# Designing a minibinder for a MarR family regulator

The target is a transcriptional regulator of the MarR family.

Target sequence: MTRTSTAPARPDTPDAPKRPATQADLASQLRMGILRVSRRLRAERSGRLTEAQYCVLADLKTQGPMTPSELAEREQVQPPSMTRTVAGLADAGLVSRSEHPEDRRQVLVSLSDAGREVVVATRRRRDAWLARRIAALSADERRTLADAAVILRRIAAE

Starting minibinder: GIEEYKEISKIVLEKLKEEILNSDMSENRKEFLISQMEALYEGAESEEQYIEFLNFMKAVYKDNFA

All structures and outcomes here are computed predictions, and none has been tested in the lab.

## Helix 3 and the target around A114

The first variant makes the change A59Q in the binder's third helix, and predicted binding is weaker. Alanine rests against target D113 and A114, whereas glutamine finds no steady partner and the binder sits differently. The longer side chain may not fit where the two helices meet. The starting design remains the parent sequence, which is replaced only when a variant improves on it.

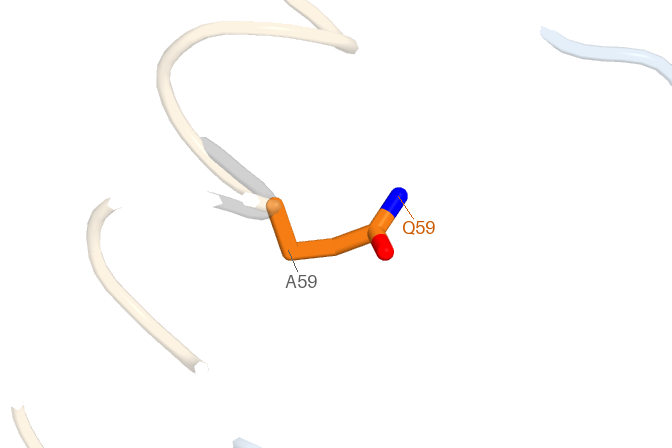
A59Q, with the old binder laid onto the new pose, the old side chain gray and the new one orange; target residues, blue in these close-ups, are too distant to be drawn here. Each close-up shows one of several predicted models, with close polar atoms joined by dashes; the text goes by what most predictions agree on, which may be fewer bonds.

F56H, one turn earlier on that helix, makes predicted binding much weaker. The phenylalanine lies against target A114 and V118, and with histidine the binder cannot be placed reliably. A smaller, more polar ring is probably a poor match for these nonpolar side chains.

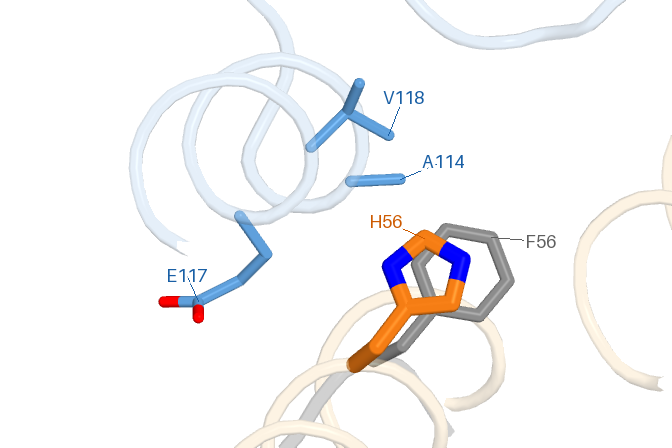
F56H beside target A114, E117 and V118.

Predicted binding also falls sharply with D63E, near the end of helix 3. The aspartate hydrogen-bonds to target S112 and to the backbone of D113 and A114, despite the like charge on D113. Glutamate keeps the charge, yet the binding arrangement becomes uncertain, suggesting that these bonds depend on aspartate's shorter reach.

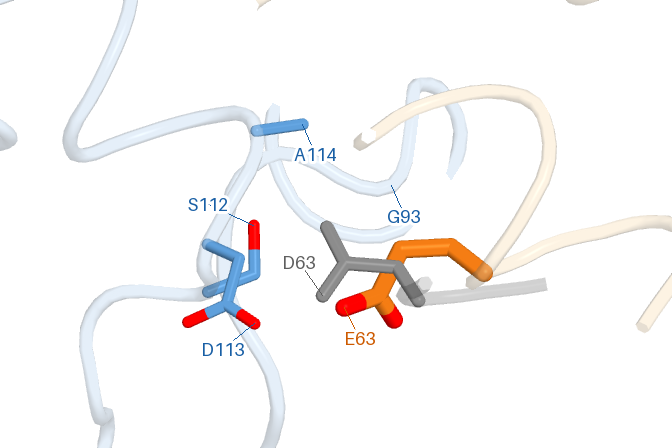
D63E with target G93, S112, D113 and A114.

Back at binder position 56, F56I gives weaker predicted binding. Isoleucine is hydrophobic, as target A114 and V118 would seem to require, but no dependable pose emerges. Its branched shape may be unable to cover the surface as a flat ring does.

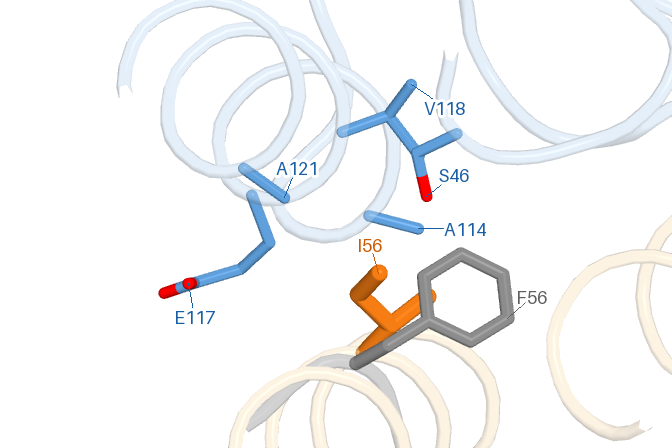
F56I with target S46, A114, E117, V118 and A121.

## Along helices 2 and 3

N28K, in helix 2, leaves predicted binding about the same and is not kept. Asparagine and lysine both only graze target D91. Putting a positive charge near an acidic residue does not guarantee a salt bridge.

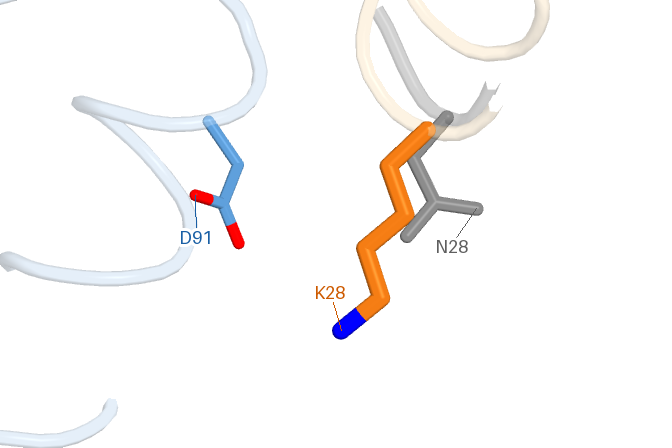
N28K near target D91.

With F56L in helix 3, predicted binding is much weaker. Leucine is a common substitute for phenylalanine, but without the ring against target A114 and V118, the binder's placement is unclear. Again, hydrophobicity alone seems insufficient.

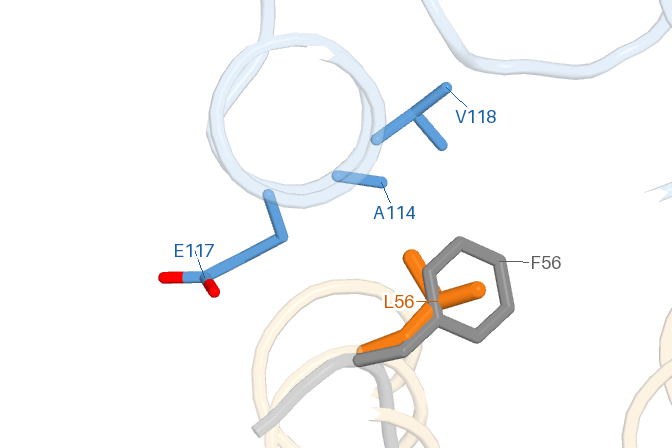
F56L facing target A114, E117 and V118.

E48Y, near the start of helix 3, weakens predicted binding. The glutamate lies against target R124 and forms a salt bridge with it. Tyrosine is neutral, and the loss of that charge pairing may explain why this variant has no well-defined pose.

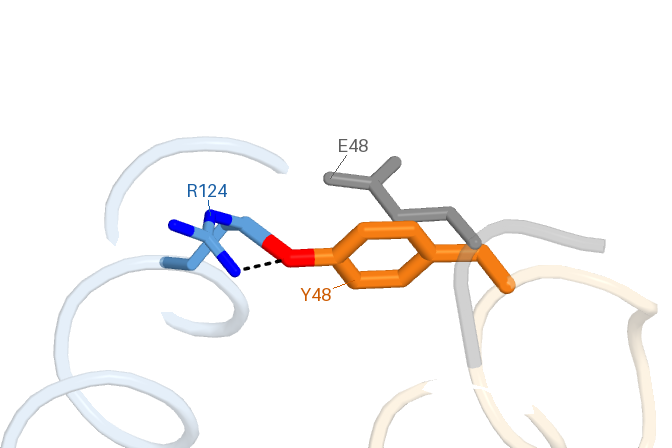
E48Y next to target R124.

The F56M variant is predicted to bind much more weakly. Methionine is flexible and could in principle mold itself to target A114 and V118, but the modelled complex is unreliable. The breadth and rigidity of phenylalanine may be what this spot needs.

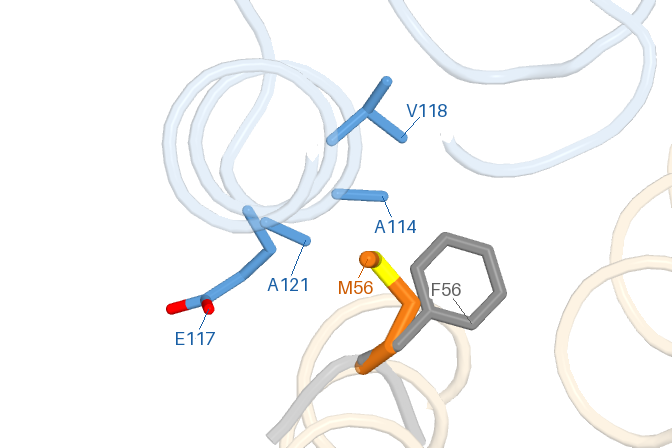
F56M with target A114, E117, V118 and A121.

Predicted binding is essentially unchanged by S35Q in helix 2, so the parent sequence keeps its serine. Both side chains make only glancing contact with target R48, and glutamine's extra length adds no firm interaction.

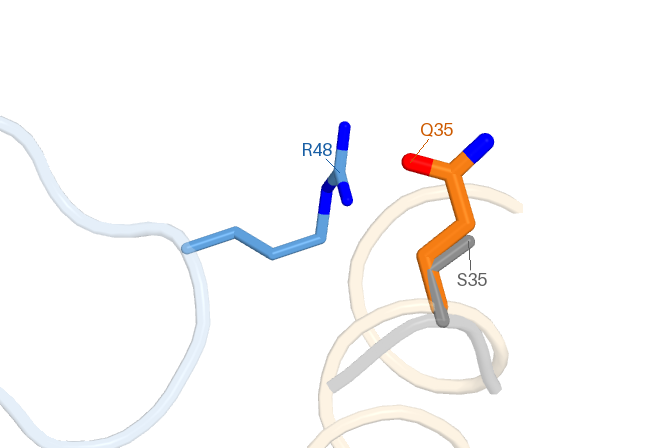
S35Q near target R48.

E48W results in weaker predicted binding. Tryptophan lies against target R124 and R125, but the salt bridge to R124 is gone, and binder E52 also loses its bridge to R125. The large ring apparently cannot make up for the lost charge pairs. Together with E48Y, this argues for an acidic residue here.

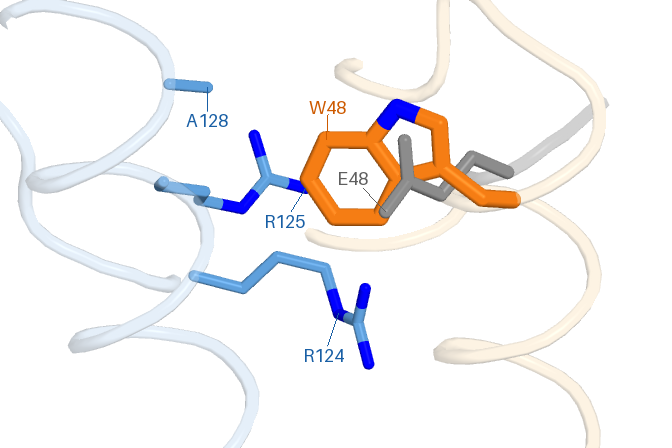
E48W with target R124, R125 and A128.

Farther along helix 3, A59L greatly weakens predicted binding. Where alanine sat close to target D113 and A114, leucine leaves the binder without a convincing placement. Since polar glutamine and nonpolar leucine both do harm, size looks like the shared problem.

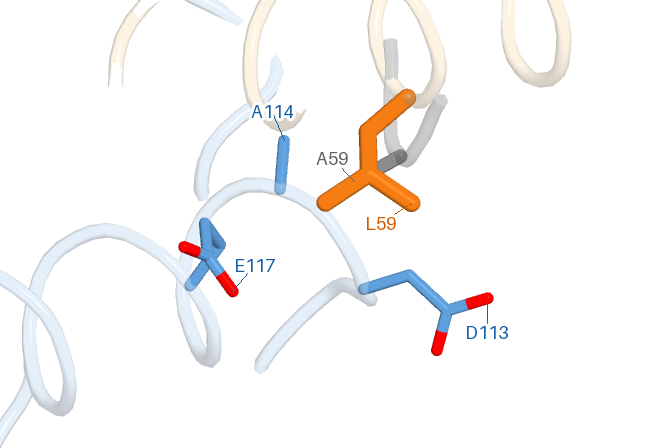
A59L beside target D113, A114 and E117.

F53S, in the middle of helix 3, makes predicted binding stronger. Neither phenylalanine nor serine has a steady contact with the target, so the contacts do not explain the gain. F53S becomes part of the parent sequence.

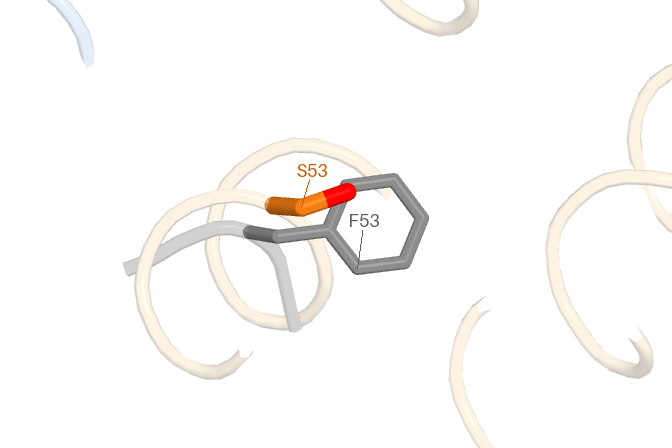
F53S, with no target residue near enough to be drawn.

Against this new parent sequence, A59H shows much weaker predicted binding. Histidine still touches target D113 and A114 and also reaches E117. Elsewhere, binder A39 meets target S46, and binder L40 settles against target R125, hydrogen-bonding to it through its own backbone.

There are losses too: binder D63 gives up its hydrogen bond to target S112, binder Q36 its bond to the backbone of target R48, and binder R29 its contact with target G93. The bulkier residue seems to shift the interface, gaining contacts at the expense of more useful ones.

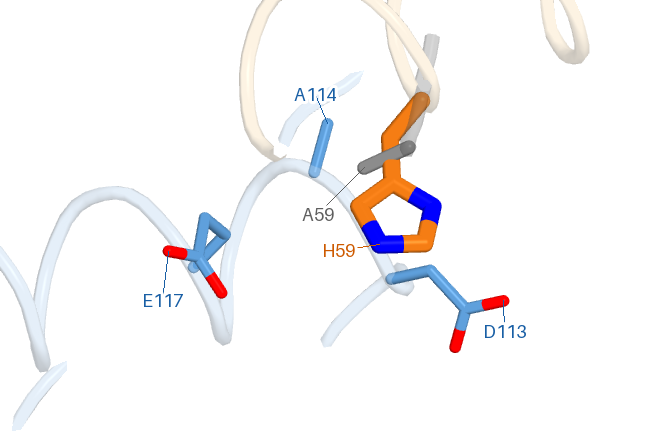
A59H with target D113, A114 and E117.

A59K likewise brings a large drop in predicted binding. Lysine might be expected to pair with target D113 or E117, but the prediction offers no trustworthy pose. Even a complementary charge appears not to help where there is so little room.

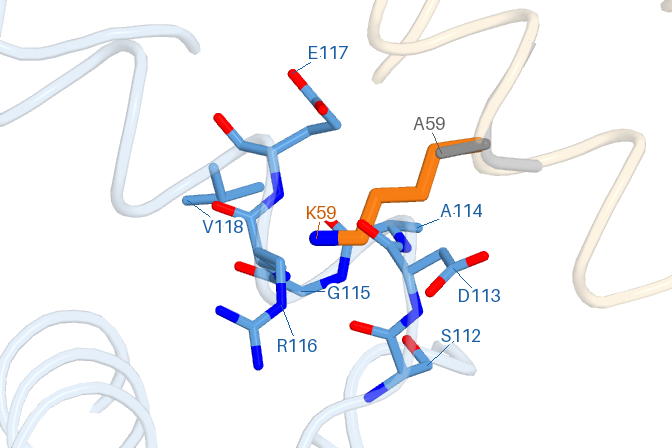
A59K laid onto the parent sequence's pose, with target residues S112 through V118.

Predicted binding is far weaker for F56Q. A polar amide replaces the ring that covered target A114 and V118, and the binder's position becomes uncertain. This fits the other changes at position 56, none of which supplies a broad, nonpolar aromatic face.

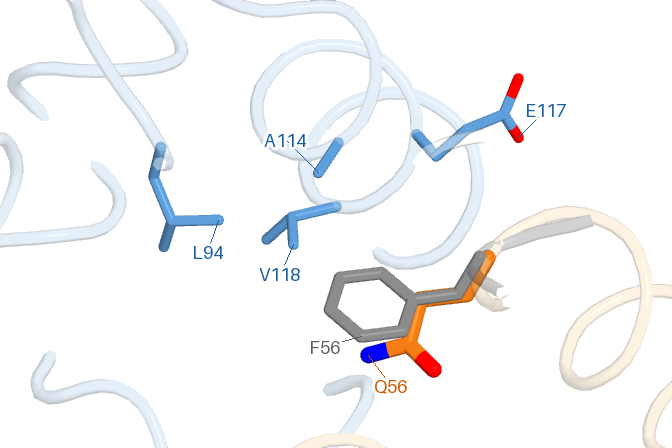
F56Q laid onto the parent sequence's pose, with target L94, A114, E117 and V118.

## The target around L94 and R125

F32D, in helix 2, leaves predicted binding much weaker. The phenylalanine nestles against target L49, A92 and L94, while the aspartate variant has no clear binding arrangement. A short, charged side chain probably loses that packing and is costly to bury among nonpolar residues.

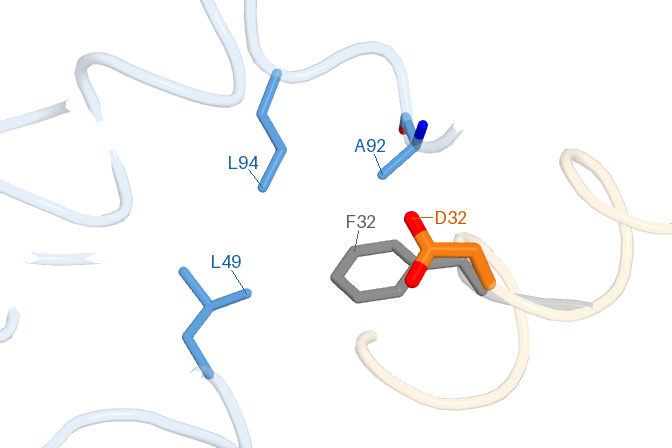
F32D laid onto the parent sequence's pose, with target L49, A92 and L94.

With Q49F, early in helix 3, predicted binding is much stronger. Glutamine touched only target R125. Phenylalanine lies against R124, R125 and A128, and its backbone hydrogen-bonds to R125. Arginine has a hydrocarbon stem and a flat charged tip, both good partners for an aromatic ring. Unlike E48W, this change adds a ring while keeping the nearby salt bridges, which may be why it helps.

Helix 2 adjusts as well. Binder Q36 gains a hydrogen bond to the backbone of target S46 and a contact with target V118, while binder R29 trades packing against target G93 for D91. Q49F joins F53S in the parent sequence.

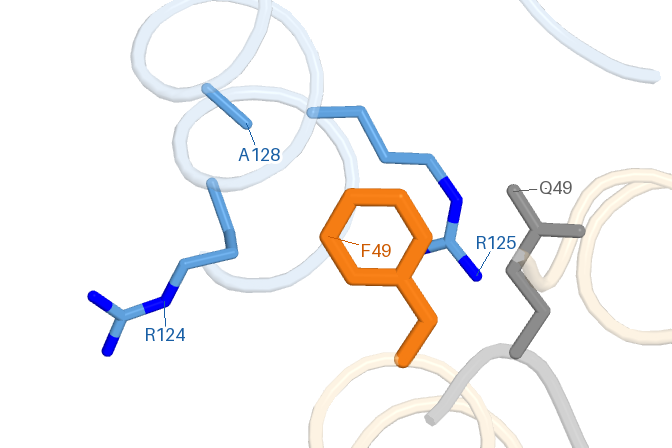
Q49F with target R124, R125 and A128.

F32H lowers the predicted binding strength. In the current parent sequence, F32 touches target R48, L49, A92 and L94. Histidine keeps R48 and A92 but loses both leucines, and a new hydrogen bond from binder N28 to target D91 apparently does not compensate. As with aspartate, a polar side chain seems ill suited to this hydrophobic patch, and F32 stays.

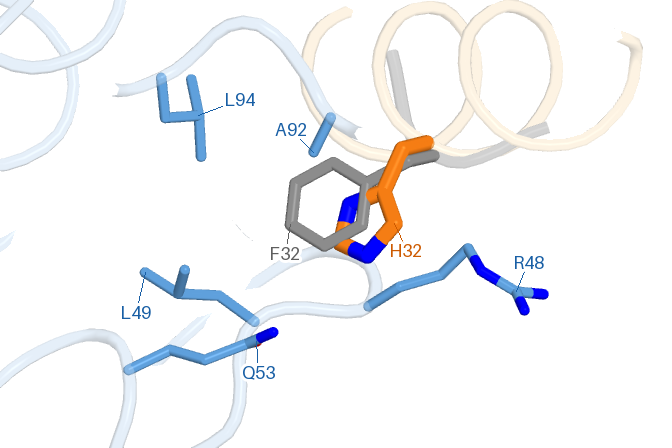
F32H with target R48, L49, Q53, A92 and L94.

## The interface as a whole

The best design is Q49F/F53S, with much stronger predicted binding than the starting minibinder and a confidently modelled interface.

Final sequence: GIEEYKEISKIVLEKLKEEILNSDMSENRKEFLISQMEALYEGAESEEFYIESLNFMKAVYKDNFA

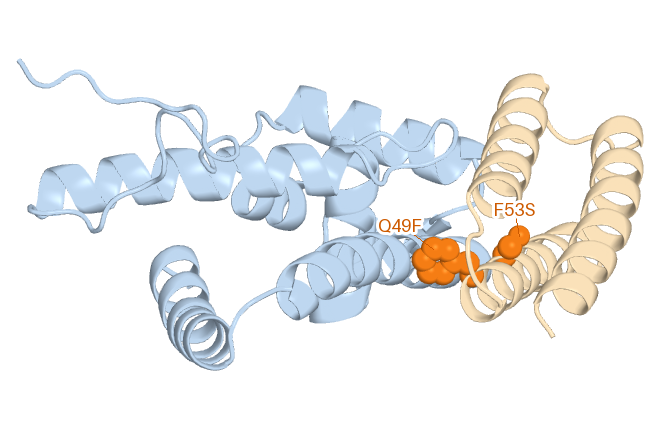
The final complex, with the target pale blue, the binder pale orange and the Q49F/F53S side chains as orange spheres.

The predictions favor a binder that presents phenylalanine to three patches of this target. F32 covers target L49, A92 and L94; F56 covers target A114, E117 and V118; and F49 lies along target R124, R125 and A128. Polar replacements are best avoided at binder positions 32 and 56, and at 56 even isoleucine, leucine and methionine fall short.

Around these rings, the predictions favor well-matched polar groups. Binder E48 should stay acidic to pair with target R124, alongside binder E52, which bridges to target R124 and R125. At binder position 63, aspartate is strongly preferred to glutamate for hydrogen bonding around target S112 to A114. The final model also has binder R29 and Q36 bonding to the target backbone, and binder E31 and K62 pairing with target R48 and D113 respectively, though no variant tests these residues or E52.

Binder position 59 appears to need a small side chain: every larger replacement for alanine weakens predicted binding, whether polar, nonpolar or charged. Serine is favored over phenylalanine at position 53 without any steady target contact, while the longer side chains tried at the edge, at positions 28 and 35, make little difference.